Engineer: The target is an ester cyclase from a Chloroflexota bacterium: MTDARVQCASSSSDGVGGNAMSAQAKDVVRHYLEAAFVRHEVDQLAPLVSHEGLIKAAQGFVAAFPDINMTFEHTVAEGDWVAVGVSATGTHKGTFQGHAPTGNRWESRATAWYKVSDGRISDSWIVWDWLPIMRAVGAVGEEIKAHP

The starting minibinder is: DIPKEASVEQNLRLLEAYFEHLDKKYGKLDEKKKKKLKEEFKRESLEVSSIKQQEFLFDFLKKIEKEYKK

This is the structural model for those sequences.
């Protein structure tokens, strides 16, 4: 137990208070979301995420919506899991899922669940409201809006 | 897992909106085909891992559009 490998392997220790573990998990998730979707530092996420798919998803979002910004509503934790409500805005300025940029703005919401293991996000379940984003990129029609 | 079920339900609402959009763009798709596609989405999405959820969704939307172009 004398190298960084051992420190990573022993990050989950019994006898530490549950509040300390939950607070650490919240900090990891908040740090990830701020780095990715507020500061757009999507090439610096590896210390926070062991799940490559989350890194790729964040990179795709920022490429399509370079001004994406998140506001966090509620963050709760139980054990290894963190749930967070987010509101997000962006402007469609890059290709998203094959849709050429429209310049339209969007506002949407998500509830995201993250599992934190060994100080990094290891799993997630994100429930996005995709409709506002898909309307902005031109993939679905206007529901009831006055758009020029 | 509870988050997985909620994600499927929300994405089924997206599929409904996408069907309406494509109906206007290409003409109405048979309702039995729409029902079959929704059931297929629901069944398959519950077996998709978290890292592939977004890719699966958008690949499925492309599959739906191909049905209209047949």
């Amino acid at each position: 137990m004398t190298d960084a490998r051992v420190q990573c392997a022993s990050s989950s220790s019994d006898g530490v208070g549950g509040n300390a573990m939950s607070a650490q998990a919240k900090d990891v998730v908040r740090h990830y979301l701020e780095a990715a979707f507020v500061r757009h530092e999507v090439d610096q996420l590896a210390p926070l995420v062991s799940h490559e798919g989350l890194i790729k998803a964040a990179q795709g979002f920022v490429a399509a919506f370079p001004d994406i910004n998140m506001t966090f509503e509620h963050t709760v934790a139980e054990g290894d899991w963190v749930a967070v409500g987010v509101s997000a805005t962006g402007t469609h300025k890059g290709t998203f899922q094959g849709h050429a940029p429209t310049g339209n703005r969007w506002e949407s919401r998500a509830t995201a669940w993250y599992k934190v293991s060994d100080g990094r996000i290891s799993d997630s379940w994100i429930v996005w409201d995709w409709l506002p984003i898909m309307r902005a990129v031109g993939a679905v029609g206007e529901e009831i809006k006055a758009h020029p | 897992d509870i988050p997985k079920e909620a994600s499927v339900e929300q994405n089924l609402r997206l599929l409904e909106a996408y069907f309406e959009h494509l109906d206007k763009k290409y003409g109405k798709l048979d309702e039995k085909k729409k029902k079959k596609l929704k059931e297929e989405f629901k069944r398959e999405s519950l077996e998709v891992s978290s890292i592939k959820q977004q890719e699966f969704l958008f690949d499925f939307l492309k599959k739906i559009e191909k049905e209209y172009k047949k």

How does it sit?

Analyst: Along binder helix 1, P3 and K4 meet target W125, Q10 lies against target residues 127–129, and L14, Y18 and H21 cover the stretch from target W130 to G141. From helix 3, Q54, L57 and F58 gather around target W130. These structures and all changes in binding are predictions, not measurements.

Engineer: What does A17M/Y18I/F58Q do?

Analyst: It is predicted to be very damaging, leaving no reliable pose. Binder F58 lay against target F96, Q97, W130 and M134, a largely greasy patch that probably suits glutamine poorly, though the other swaps may contribute.

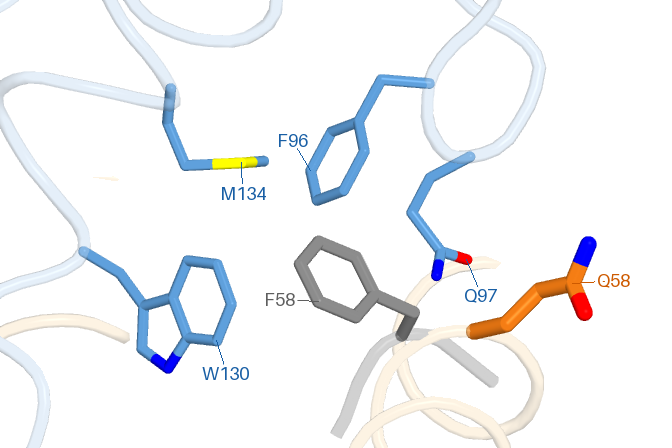
F58Q overlaid on the parent's pose, with the old side chain gray, the new one orange, and target F96, Q97, W130 and M134 blue. Here and below, any dashes link polar atoms that lie close in one sampled model; some don't hold up in repeat predictions, and the text doesn't count them.

Engineer: And K4F/S50T/F58Q?

Analyst: Predicted affinity is far lower, and placement is uncertain. F58Q recurs, while threonine adds a methyl where binder S50 hydrogen-bonded to target D123, possibly crowding it.

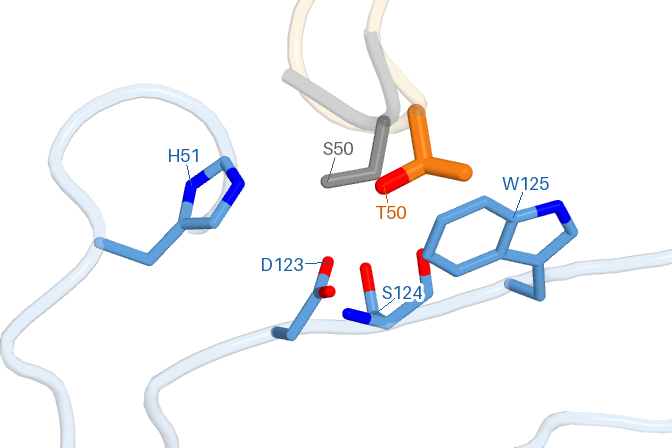
S50T overlaid on the parent's pose, near target D123, S124 and W125.

Engineer: What about P3I/H21K/S50V?

Analyst: It scores far below the parent, without a dependable pose. Binder H21 hydrogen-bonded to the backbone of target A139 and G141, a geometry lysine may not reproduce, and valine lacks the hydroxyl of S50.

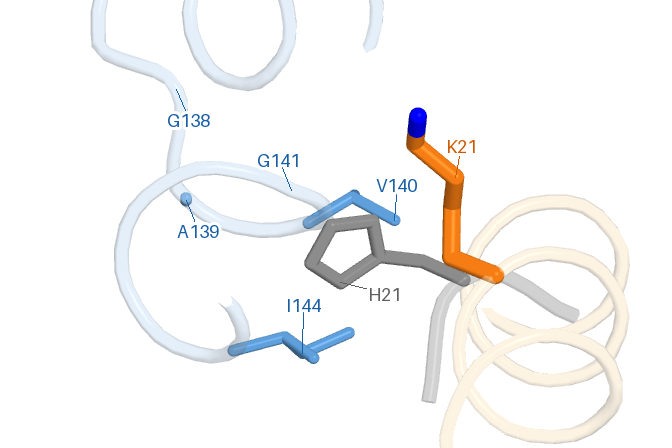
H21K beside target A139, V140 and G141.

Engineer: S7L/Q10I/L57R?

Analyst: The modelled interaction gets much weaker, with no settled arrangement. Isoleucine branches where binder Q10 followed target V127, W128 and D129, and arginine puts charge where L57 met target W130. No single cause can be separated.

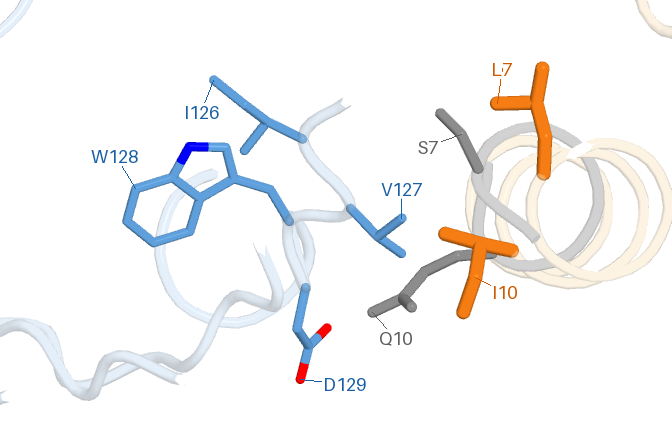
Q10I and S7L overlaid on the parent's pose, along target I126 to D129.

Engineer: How does K4F/A17W/I51L fare?

Analyst: It scores far lower and cannot be placed reliably. Binder A17 only grazed target L131 and V140, but tryptophan may still be too big. Leucine also reshapes the side chain facing target H51 and G53.

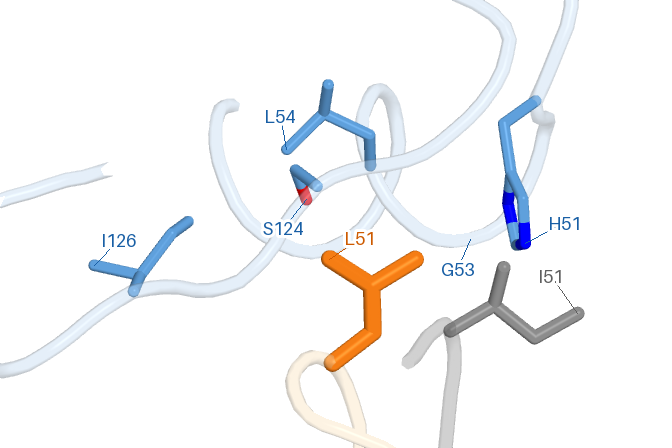
I51L near target H51, G53 and L54.

Engineer: And K4R/S7A/S50G?

Analyst: Predicted affinity is much higher, and this becomes the parent. Binder R4 retains contact with target W125, and A7 stays peripheral. G50 gives up the hydrogen bond to target D123, which binder I51 now touches. Removing the side chain may let helix 3 settle closer, though no swap is isolated.

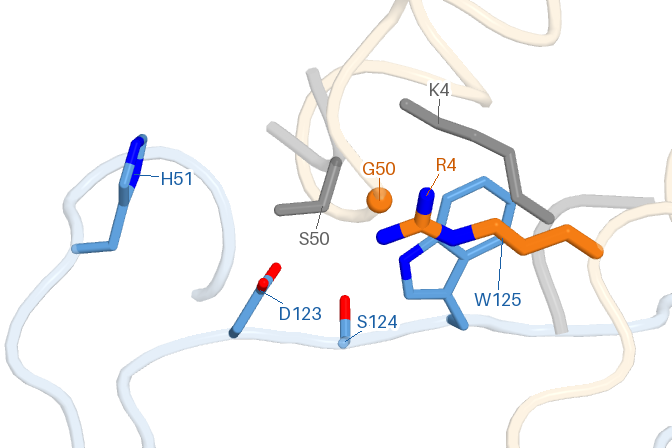
S50G and K4R with target D123, S124 and W125.

Engineer: What comes of R4K/Y18F/Q53P?

Analyst: The variant scores far below its new parent. Binder K4 and P53 still meet target W125, while F18 keeps target V140 but loses A139. Proline may also disturb helix 3, since it lacks a backbone amide hydrogen.

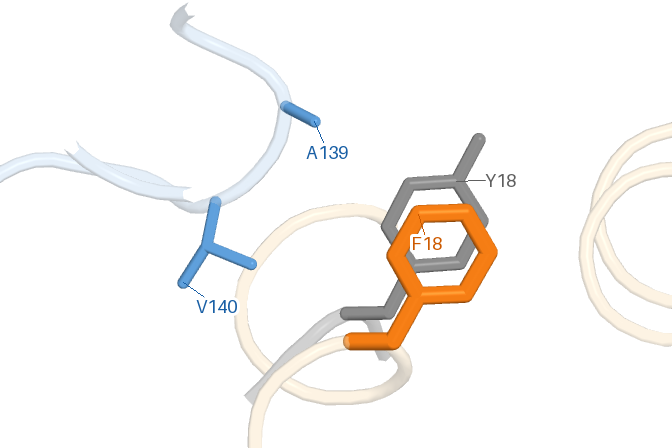
Y18F beside target A139 and V140.

Engineer: L14F/Y18F/Q54R?

Analyst: It is predicted to be strongly damaging. Binder F14 keeps leucine's partners and R54 adds target F61, but F18 again loses target A139, and binder Q10 loses a hydrogen bond to the target's W128 backbone. The larger side chains may shift the fit.

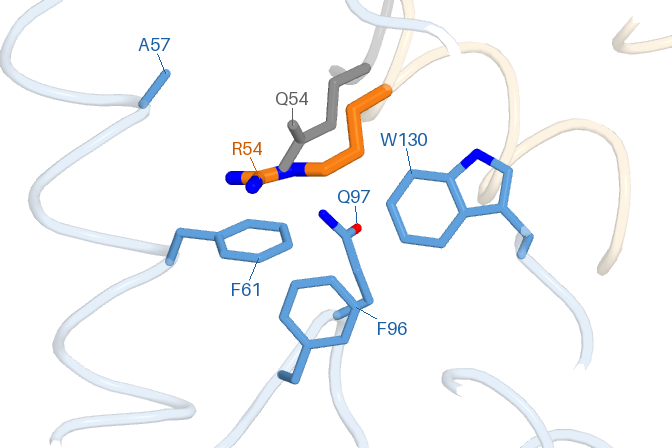
Q54R near target F61 and W130.

Engineer: What about P3Y/H21L/G50V?

Analyst: Modelled binding is much weaker, with no trustworthy pose. Leucine cannot make binder H21's hydrogen bond to target A139, and valine puts bulk back at position 50.

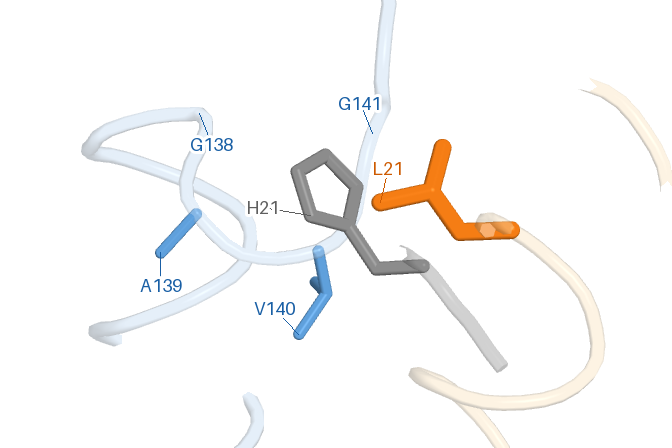
H21L beside target A139, V140 and G141.

Engineer: And H21R/I51V/L57N?

Analyst: Predicted affinity falls sharply, and the pose is unresolved. Besides replacing the histidine, this shortens binder I51, which touched target H51, G53, L54 and D123, and makes a partner of target W130 polar. Both could cost hydrophobic packing.

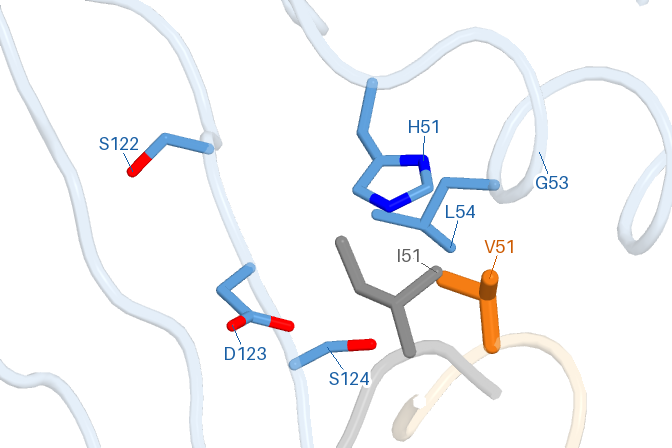
I51V among target H51, G53, L54 and D123.

Engineer: How about L14Y/Q54N/F58Y?

Analyst: It scores far below the parent. Binder N54 still meets target W130, but Y14 loses target M134, and Y58 loses both. Hydroxyls may be unwelcome in this nonpolar patch.

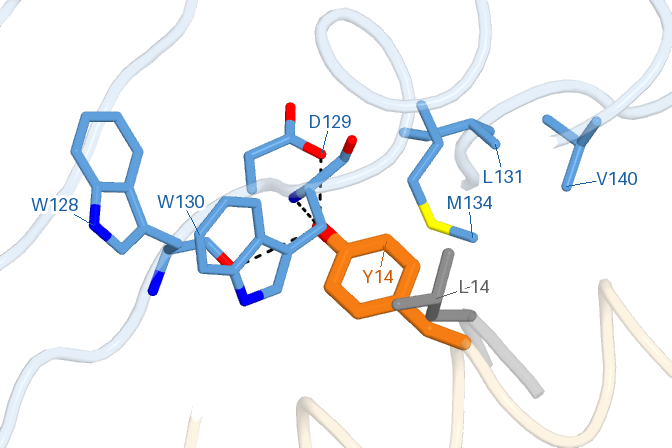
L14Y near target W130, L131 and M134.

Engineer: A7L/E16D/L57F?

Analyst: This is predicted to be advantageous, and all three swaps carry forward. Binder F57 spans target W130 and M134, where leucine reached only W130, plausibly thanks to its broader ring. Binder D16 now meets target H147, E20 hydrogen-bonds to that histidine, and E20 and H21 reach target I144. Binder L7 makes only glancing contact, while I2 loses its packing and Q10 its hydrogen bond. The credit cannot be divided.

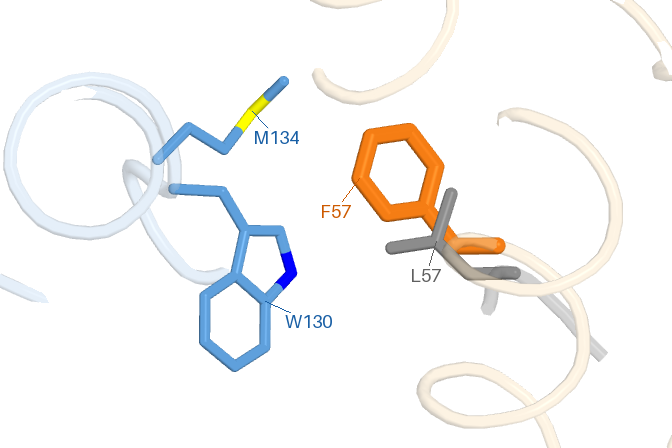
L57F beside target W130 and M134.

Engineer: What does A17Y/I51Y/F57K do?

Analyst: The modelled interaction gets much weaker. Binder Y17 rests on target L131 and I144, but Y51 loses target D123 and K57 loses target M134. Binder P3 also leaves target W113 and W125, suggesting a shifted fit.

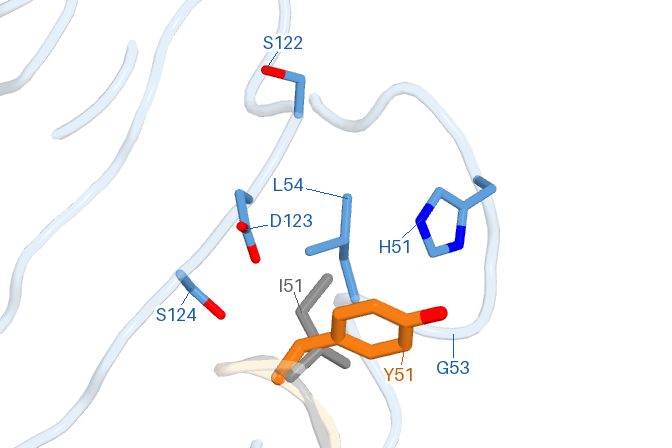
I51Y among target H51, G53, L54 and D123.

Engineer: And P3W/D16F/G50Y?

Analyst: Predicted affinity is far lower, with no credible placement. Large rings replace binder P3, beside target W113 and W125, D16, beside target H147, and the tiny G50. Crowding is a plausible cause.

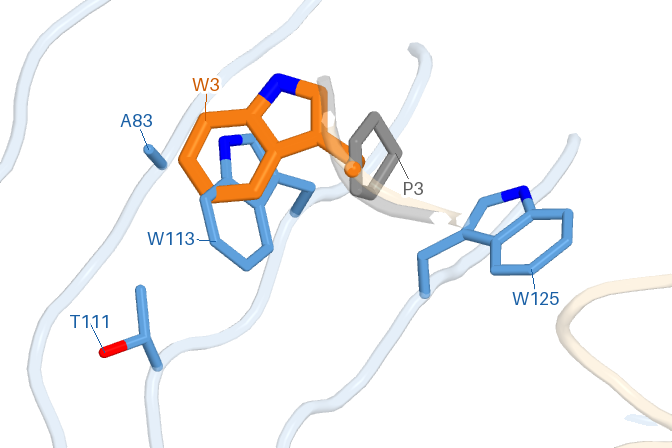
P3W overlaid on the parent's pose, near target W113 and W125.

Engineer: P3M/A17L/F58Y?

Analyst: It scores far lower, and its pose is too uncertain for contacts to explain why. Each swap adds bulk, and F58Y again adds a hydroxyl to the ring that met target F96 and W130.

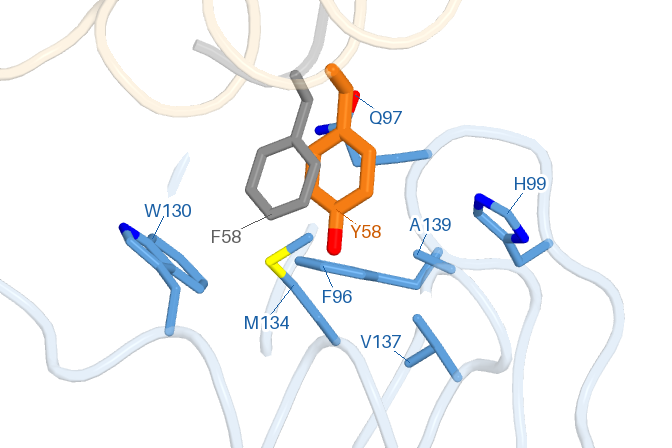
F58Y near target F96, Q97 and W130.

Engineer: What about L7W/H21M/G50M?

Analyst: It is predicted to be severely damaging, with no clear binding mode. Methionine cannot replace binder H21's hydrogen bonds to the target backbone, and a long side chain at 50 may obstruct the approach to target D123.

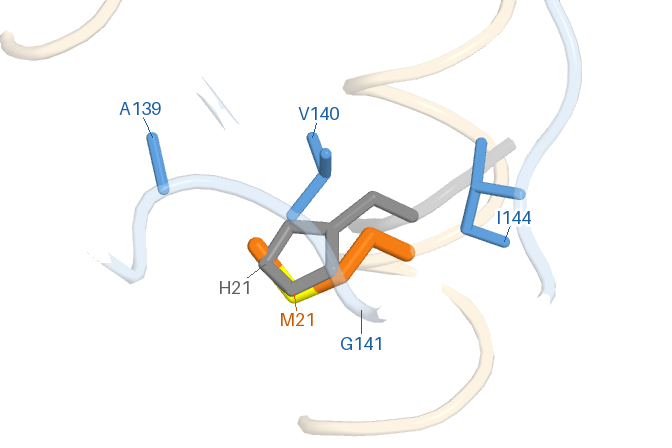
H21M beside target A139, V140, G141 and I144.

Engineer: And L7M/L14F/F57K?

Analyst: Modelled binding weakens greatly. Binder M7 gains packing against target W125 and V127, but F14 moves off target W130 toward M134 and V140, and K57 loses target M134. Binder D16 and E20 also release target H147. These losses probably outweigh the gains.

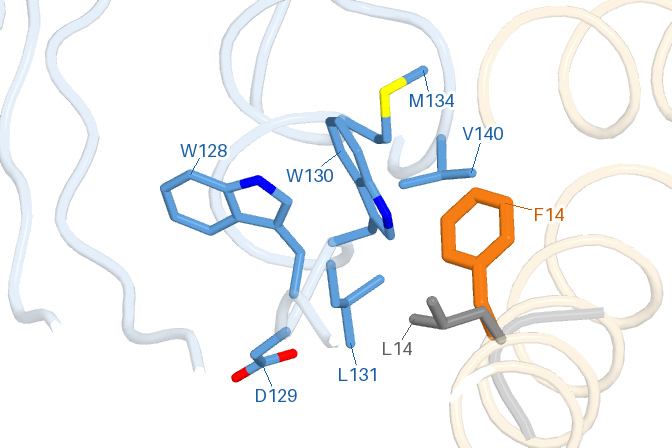
L14F near target W130, L131, M134 and V140.

Engineer: Which design is best overall?

Analyst: The one carrying K4R/S7L/E16D/S50G/L57F, with a confidently modelled interface and predicted affinity far above the start: DIPREALVEQNLRLLDAYFEHLDKKYGKLDEKKKKKLKEEFKRESLEVSGIKQQEFFFDFLKKIEKEYKK

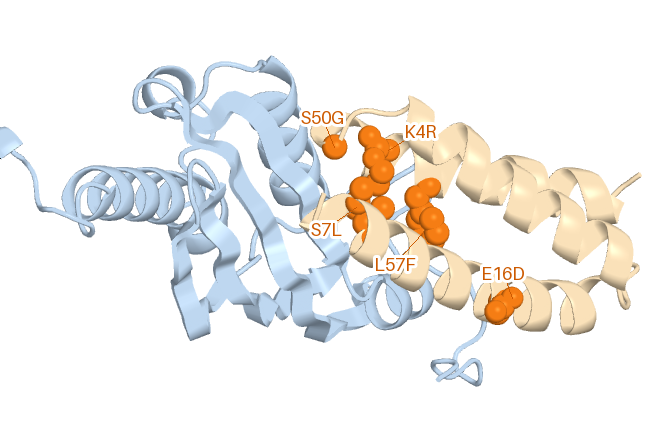
The final complex, with the target pale blue, the binder pale orange and side chains that differ from the start as orange spheres.

Engineer: What does this target want from a binder?

Analyst: The predictions favor nonpolar cover around target W130 from binder L14, F57 and F58, with Q54 alongside. Near target D123 and W125, they favor glycine at 50, isoleucine at 51 and compact proline at 3, with R4 and Q53 against the tryptophan. Further along helix 1, they favor a small residue at 17, Y18 against target V140, H21 bonding to the target backbone, and acidic D16 and E20 by target H147.

They disfavor bulk at binder positions 3, 17 and 50, rings at 14, polar groups at 57 and 58, and replacing H21 or I51. Because the swaps always come in groups, each preference is an inference.